Edits to a minibinder against a DUF2783 domain-containing protein

The starting design is a helical minibinder of 82 residues, set against a DUF2783 domain-containing protein from the Rhizobium/Agrobacterium group. All structures and binding outcomes here come from computation, and none has been measured.

Target sequence: MPTPLIRNPVNPEQLTLLQEVFDTTCSEHEIEKDSPDAEALALILVNSLQKGSSEKDQLEALAEALVQSR

Starting design: SLKEELKEIIEELRSAAKKGSKEELKKFAERLADILEKFGGKGADAAFLVRILIRSIESLDVEDLEFYASIFVHMGEQVLNN

Folding the sequences together gives this model.
Amino acid sequence: MPTPLIRNPVNPEQLTLLQEVFDTTCSEHEIEKDSPDAEALALILVNSLQKGSSEKDQLEALAEALVQSR
Amino acid sequence: SLKEELKEIIEELRSAAKKGSKEELKKFAERLADILEKFGGKGADAAFLVRILIRSIESLDVEDLEFYASIFVHMGEQVLNN
């Protein structure tokens, strides 16, 4: 029986990890959370989760790459 | 109570996703962020991310809209169940 469903929710641990990487990166590099850099960082991390690249070192590598491209 | 309000908003987010309604998703995600701030701690951190993601809703296609809704639902459930 087909039922319209929201896709399976993101893994709770992966979302917590994304939040930690976002917060740490902003703090360490003095990125204001309401800035365009913070927005770009959040979107890149979310996109990585959507594509299944959700390990801590994968998310940290993306964050570092964004920081270096500033 | 704050928890009952959070439960209602989570269900409204699920409904908005099923409808494919950017307007409703944006409205209920804004309410989600406001409620998460009131919980403090991890809730306030989650609210900040929710507000960032709200700004992208207008440019999302259907597939991304459903994924964003699942993030919002999960952030609410994380606070609700802890």

The binder docks mainly through helices 3 and 4. On helix 3, Leu49, Ile52 and Leu53 cover a hydrophobic patch formed by target Phe22, Ala42 and Val46. Binder Arg55 makes a salt bridge with target Glu39, while binder Asp45 lies near the like charge of target Asp23. On helix 4, Phe67, Tyr68 and Ile71 gather around target Val46. Binder Asp64 hydrogen-bonds to target Gln50, and binder His74 rests on target Pro12 and Leu15.

1. The mutant with tryptophan in place of Glu66 is about as good a predicted binder as the start, which remains the current lead. Neither side chain keeps a lasting contact with the target from this helix 4 position. New contacts appear elsewhere, such as binder Ile71 against target Val10, without evident benefit.

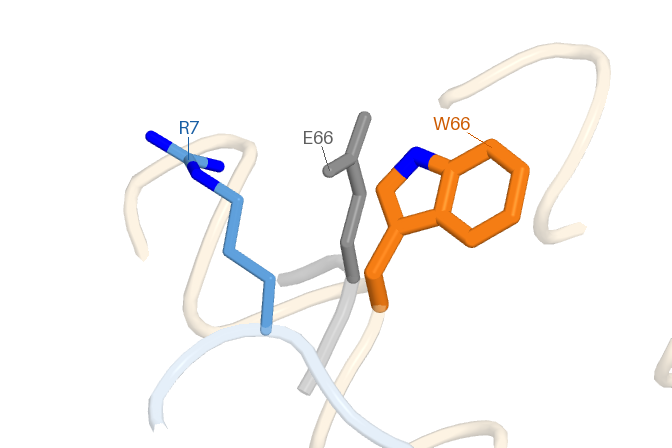
Tryptophan in place of Glu66 near target Arg7, with the old side chain gray, the new one orange and the target's residues blue. Only one of the repeated predictions is pictured each time, with dashes for its possible hydrogen bonds; only those that persist from model to model count as bonds in the text.

2. Lysine in place of Ala17, together with valine in place of Leu53, gives a far poorer predicted binder. In the current lead, Ala17 on helix 1 has no regular partner on the target, whereas Leu53 lies against target Val46. The mutant cannot be placed reliably. A shorter, beta-branched valine may underfill the hydrophobic patch, but the lysine could also be responsible.

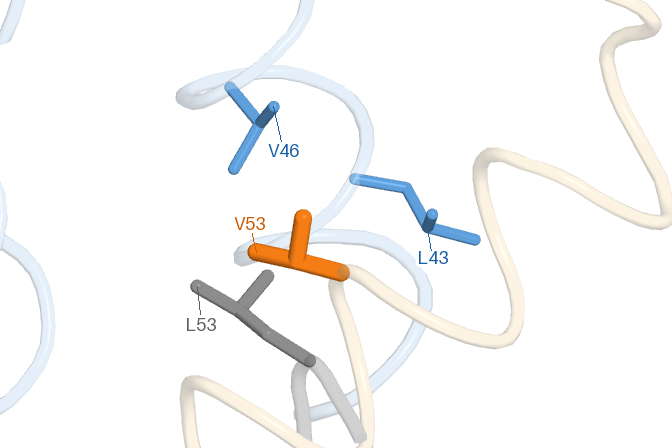
Valine in place of Leu53, with target Leu43 and Val46.

3. With valine in place of His74, the design is a far better predicted binder and becomes the current lead. Valine keeps the histidine's contacts with target Pro12 and Leu15 and adds target Val10. Nearby on helix 4, binder Ile71 also reaches Val10, and binder Ser70 meets target Ile6 and hydrogen-bonds to the Val10 backbone. A compact, nonpolar side chain probably suits this greasy spot better than a polar ring, letting the helix settle against the target's N-terminal loop.

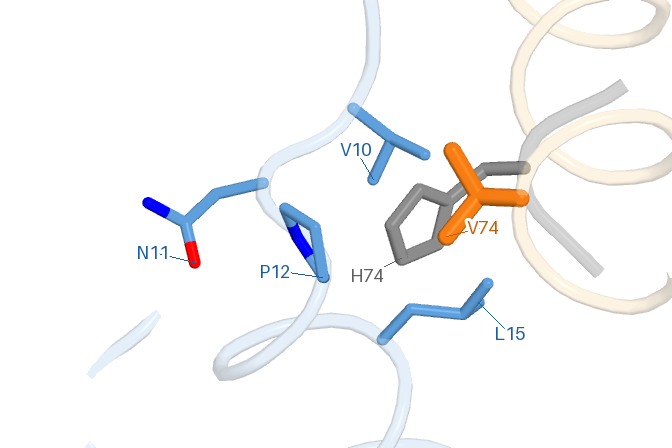
Valine in place of His74, among target Val10, Asn11, Pro12 and Leu15.

4. Phenylalanine in place of Ala17 and glutamine in place of Glu66 leave predicted binding about level, and neither is kept. Ala17 grazes target Ile6, and the much larger ring only grazes target Leu5. Glutamine trades the glutamate's faint contacts with target Ile6 and Arg7 for firmer contact with Arg7 and a hydrogen bond to the Leu5 backbone. Such a bond may gain little over one to water.

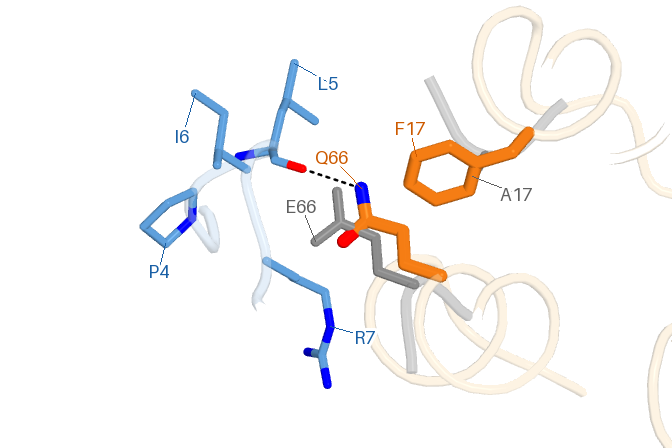
Glutamine in place of Glu66 and phenylalanine in place of Ala17, beside target Pro4, Leu5, Ile6 and Arg7.

5. Glutamate in place of Asp45 makes neither a better nor a poorer predicted binder, so the current lead stands. There, the aspartate on helix 3 touches target Asp23 and forms a salt bridge with target Lys33. The longer glutamate stays near Asp23 but loses the bridge, which suggests that this particular pairing is dispensable while the side chain remains acidic.

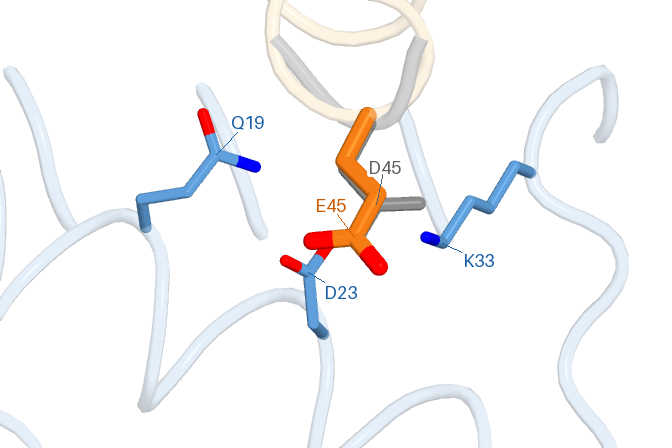
Glutamate in place of Asp45, with target Gln19, Asp23 and Lys33.

6. This mutant has leucine in place of Ala46 and tryptophan in place of Tyr68, and it is a much poorer predicted binder. Before the edits, Ala46 on helix 3 skims target Gln19 and Tyr68 leans on target Val46. Afterwards there is no trustworthy docked arrangement to inspect. Both side chains grow, so crowding is plausible at either site.

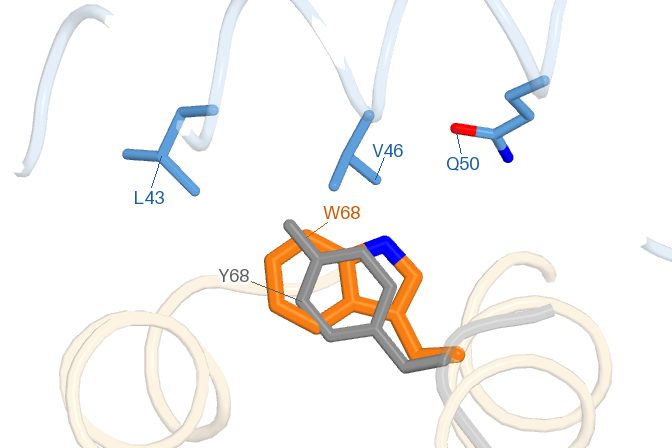
Tryptophan in place of Tyr68, with target Leu43, Val46 and Gln50.

7. A mutant combining alanine in place of Asp45 with aspartate in place of Ser70 is a poorer predicted binder. Alanine gives up the salt bridge to target Lys33 and only brushes target Gln19 and Asp23. The new aspartate touches target Val10 but lacks the serine's hydrogen bond to its backbone and the contacts with target Ile6 and Pro9. A carboxylate cannot donate a hydrogen bond as a hydroxyl does, though either edit may carry the cost.

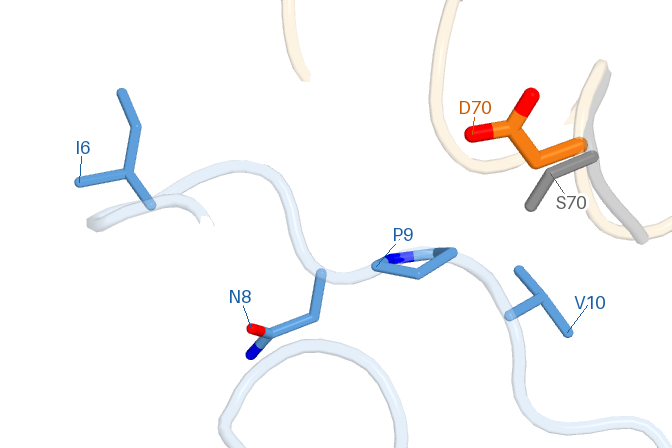
Aspartate in place of Ser70, beside target Ile6, Asn8, Pro9 and Val10.

8. Histidine in place of Ala46, paired with leucine in place of Tyr68, yields a far poorer predicted binder. Histidine does more than the alanine, contacting target Leu15 and hydrogen-bonding to target Gln19. Leucine, however, loses the tyrosine's hold on target Val46. Binder Asp45, Ile52 and Ser70 also part from target Lys33, Ala42 and Ile6, respectively. Added bulk at 46, the missing ring at 68, or both may unsettle the wider fit.

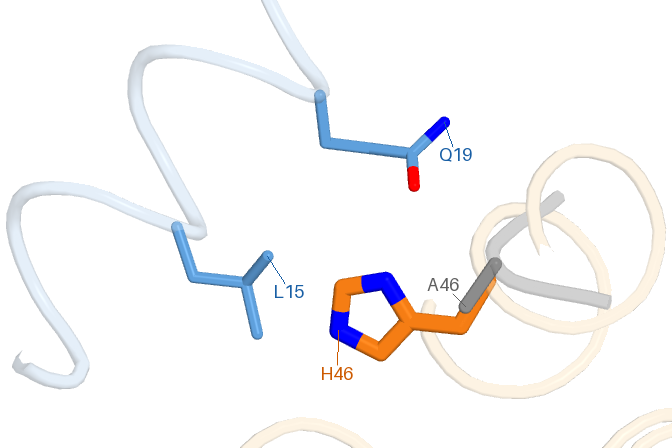
Histidine in place of Ala46, with target Leu15 and Gln19.

9. With asparagine in place of Glu12 and tyrosine in place of Phe48, predicted binding hardly moves, and the current lead is unchanged. Binder position 12, on helix 1, engages the target in neither form. Tyrosine lies against target Lys33 as phenylalanine does, so its hydroxyl seems to add nothing.

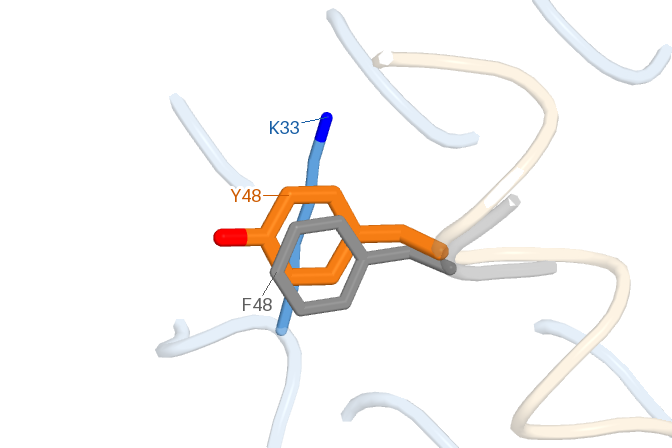
Tyrosine in place of Phe48, next to target Lys33.

10. Asparagine in place of Asp61 and glutamate in place of Asp64 make a better predicted binder, and both edits join Val74 in the current lead. Binder position 61, in a loop, has no persistent target contact before or after. At 64, the hydrogen bond to target Gln50 fades to a light touch, while binder Glu63 gains a backbone hydrogen bond with that glutamine. Farther along helix 4, Met75 now meets target Gln19. The helix may be seated a little differently, but neither edit can be credited alone.

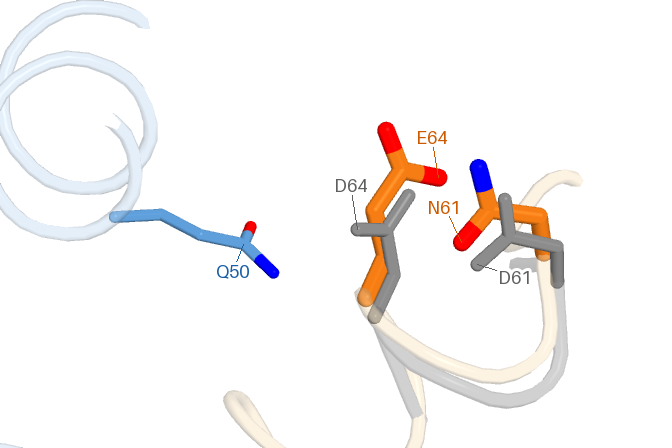
Glutamate in place of Asp64 and asparagine in place of Asp61, with target Gln50.

11. The mutant carrying asparagine in place of Glu12 and threonine in place of Ala46 is a comparable predicted binder and is not carried forward. Binder position 12 again stays out of the interface. Threonine turns the alanine's glancing contact with target Gln19 into a hydrogen bond, perhaps only repaying the cost of stripping water from the polar groups.

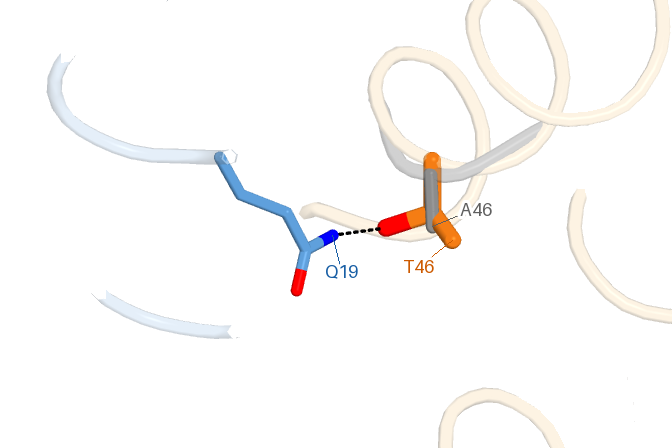
Threonine in place of Ala46, beside target Gln19.

12. When threonine in place of Ala46 comes with glutamate in place of Gln78, the result is a poorer predicted binder. Threonine again bonds to target Gln19, and since it is tolerated in mutant 11, suspicion falls on the glutamate. In the current lead, Gln78 on helix 4 hydrogen-bonds to target Thr16 and the backbone of target Pro12. Glutamate, which lacks the amide's donor group, holds neither. The contacts recently gained by binder Glu63 and Met75 disappear too.

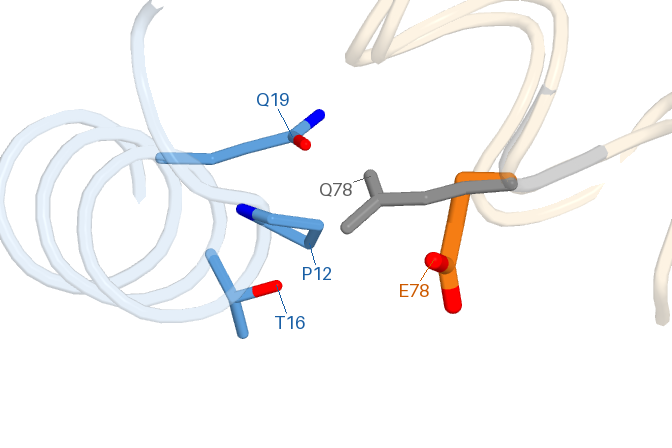
Glutamate in place of Gln78, with target Pro12, Thr16 and Gln19.

13. Tyrosine in place of Asp45 produces a poorer predicted binder. The salt bridge to target Lys33 goes, and the ring makes only marginal contact with that lysine and target Asp23. Removing the like charge beside Asp23 thus brings no net gain. Because glutamate is tolerated without the bridge, the likelier cause is the loss of negative charge near the lysine, or the ring's bulk.

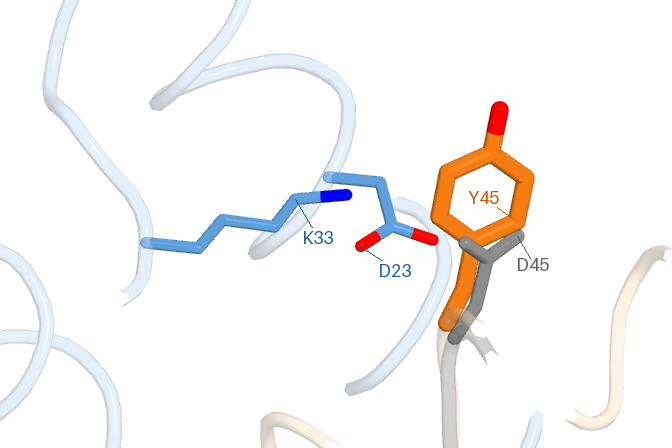
Tyrosine in place of Asp45, with target Asp23 and Lys33.

14. With arginine in place of both Leu49 and Glu64, the mutant is a far poorer predicted binder, and it docks differently. Binder residue 49 leaves target Ala42 for target Leu43, Asn47, Gln50 and the Leu5 backbone. Binder residue 64 leaves target Gln50 to pair with target Asp37, close to the like charge of target Arg70. The hydrophobic patch probably cannot bury a charge at 49, although that edit is not tested alone. The new polar contacts belong to a less favored arrangement.

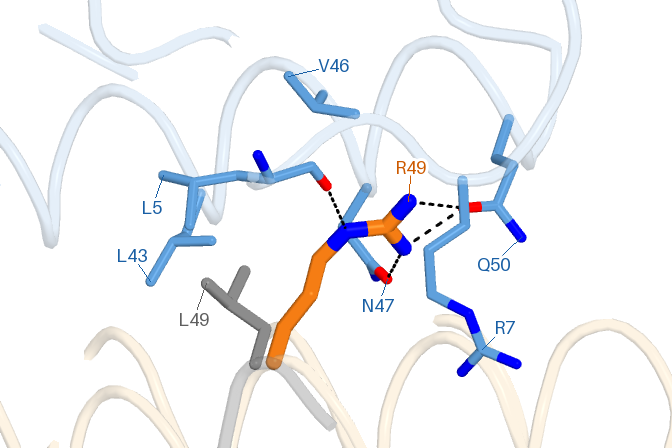
Arginine in place of Leu49, with the old binder laid onto the new pose and target Leu5, Arg7, Leu43, Val46, Asn47 and Gln50 drawn.

15. Asparagine in place of Glu64 plus tryptophan in place of Ser70 makes a much poorer predicted binder. Asparagine hydrogen-bonds to target Gln50, which the glutamate only brushes, but binder Glu63 loses its backbone bond there. Tryptophan spreads over target Ile6, Asn8, Pro9 and Val10 without the serine's bond to the Val10 backbone. Broader contact apparently does not offset the lost bonds, and either edit may contribute.

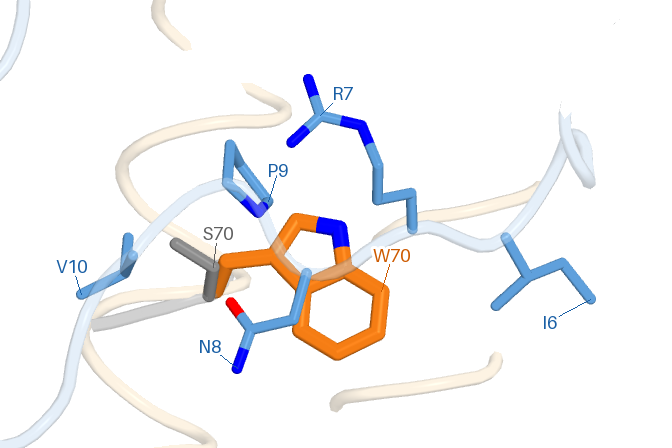
Tryptophan in place of Ser70, along target Ile6, Arg7, Asn8, Pro9 and Val10.

16. The mutant with isoleucine in place of Glu66 and glutamate in place of Ser70 is a far poorer predicted binder. Isoleucine firms up a faint contact with target Ile6. The new glutamate touches target Ile6, Pro9 and Val10, but the serine's hydrogen bond is again missing. Binder Ile52 also parts from target Ala38, and binder Glu63 loses its bond with target Gln50. Position 66 tolerates other edits, so the change at 70 is the likelier cause.

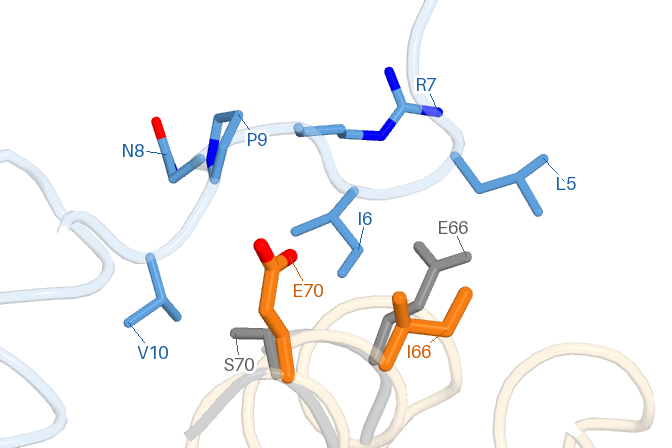
Glutamate in place of Ser70 and isoleucine in place of Glu66, along the target stretch from Leu5 to Val10.

The best design overall is mutant 10, with valine in place of His74, asparagine in place of Asp61 and glutamate in place of Asp64. It is a far better predicted binder than the start, and its interface is modelled with confidence.

Final design: SLKEELKEIIEELRSAAKKGSKEELKKFAERLADILEKFGGKGADAAFLVRILIRSIESLNVEELEFYASIFVVMGEQVLNN

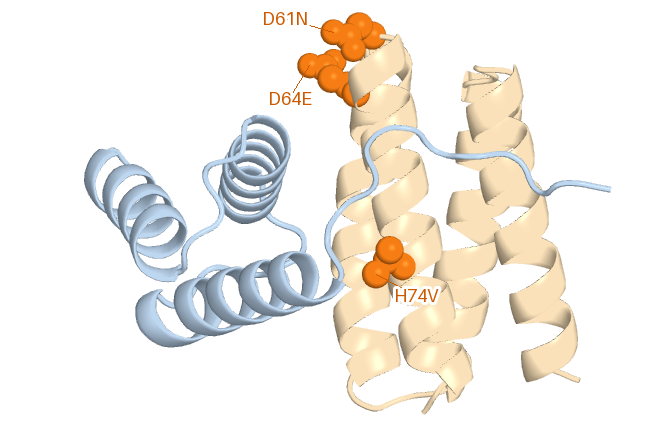
The whole final complex, with the target pale blue, the binder pale orange and the side chains that differ from the start as orange spheres.

For this target, the predictions favor a hydrophobic face across helices 3 and 4. Binder Leu49 and Ile52 cover the area around target Ala42, while binder Leu53, Phe67, Tyr68 and Ile71 surround target Val46. The clearest preference is for a compact, nonpolar valine at binder position 74, against target Val10, Pro12 and Leu15.

Around that face, they favor a small hydrogen-bonding serine at binder position 70 for the target's Val10 backbone, glutamine at 78 for target Pro12 and Thr16, and an acid at 45 near target Lys33. Binder Asn61 and Glu64 are favored as a pair, and the unedited Arg55 retains its salt bridge with target Glu39. Extra contacts from binder positions 17, 46 and 66 bring no predicted gain. The changes to avoid are tyrosine at 45 and, on the less certain evidence of paired edits, bulk or charge at 70, charge at 49 or 78, large residues at 46, and replacement of Leu53 or Tyr68.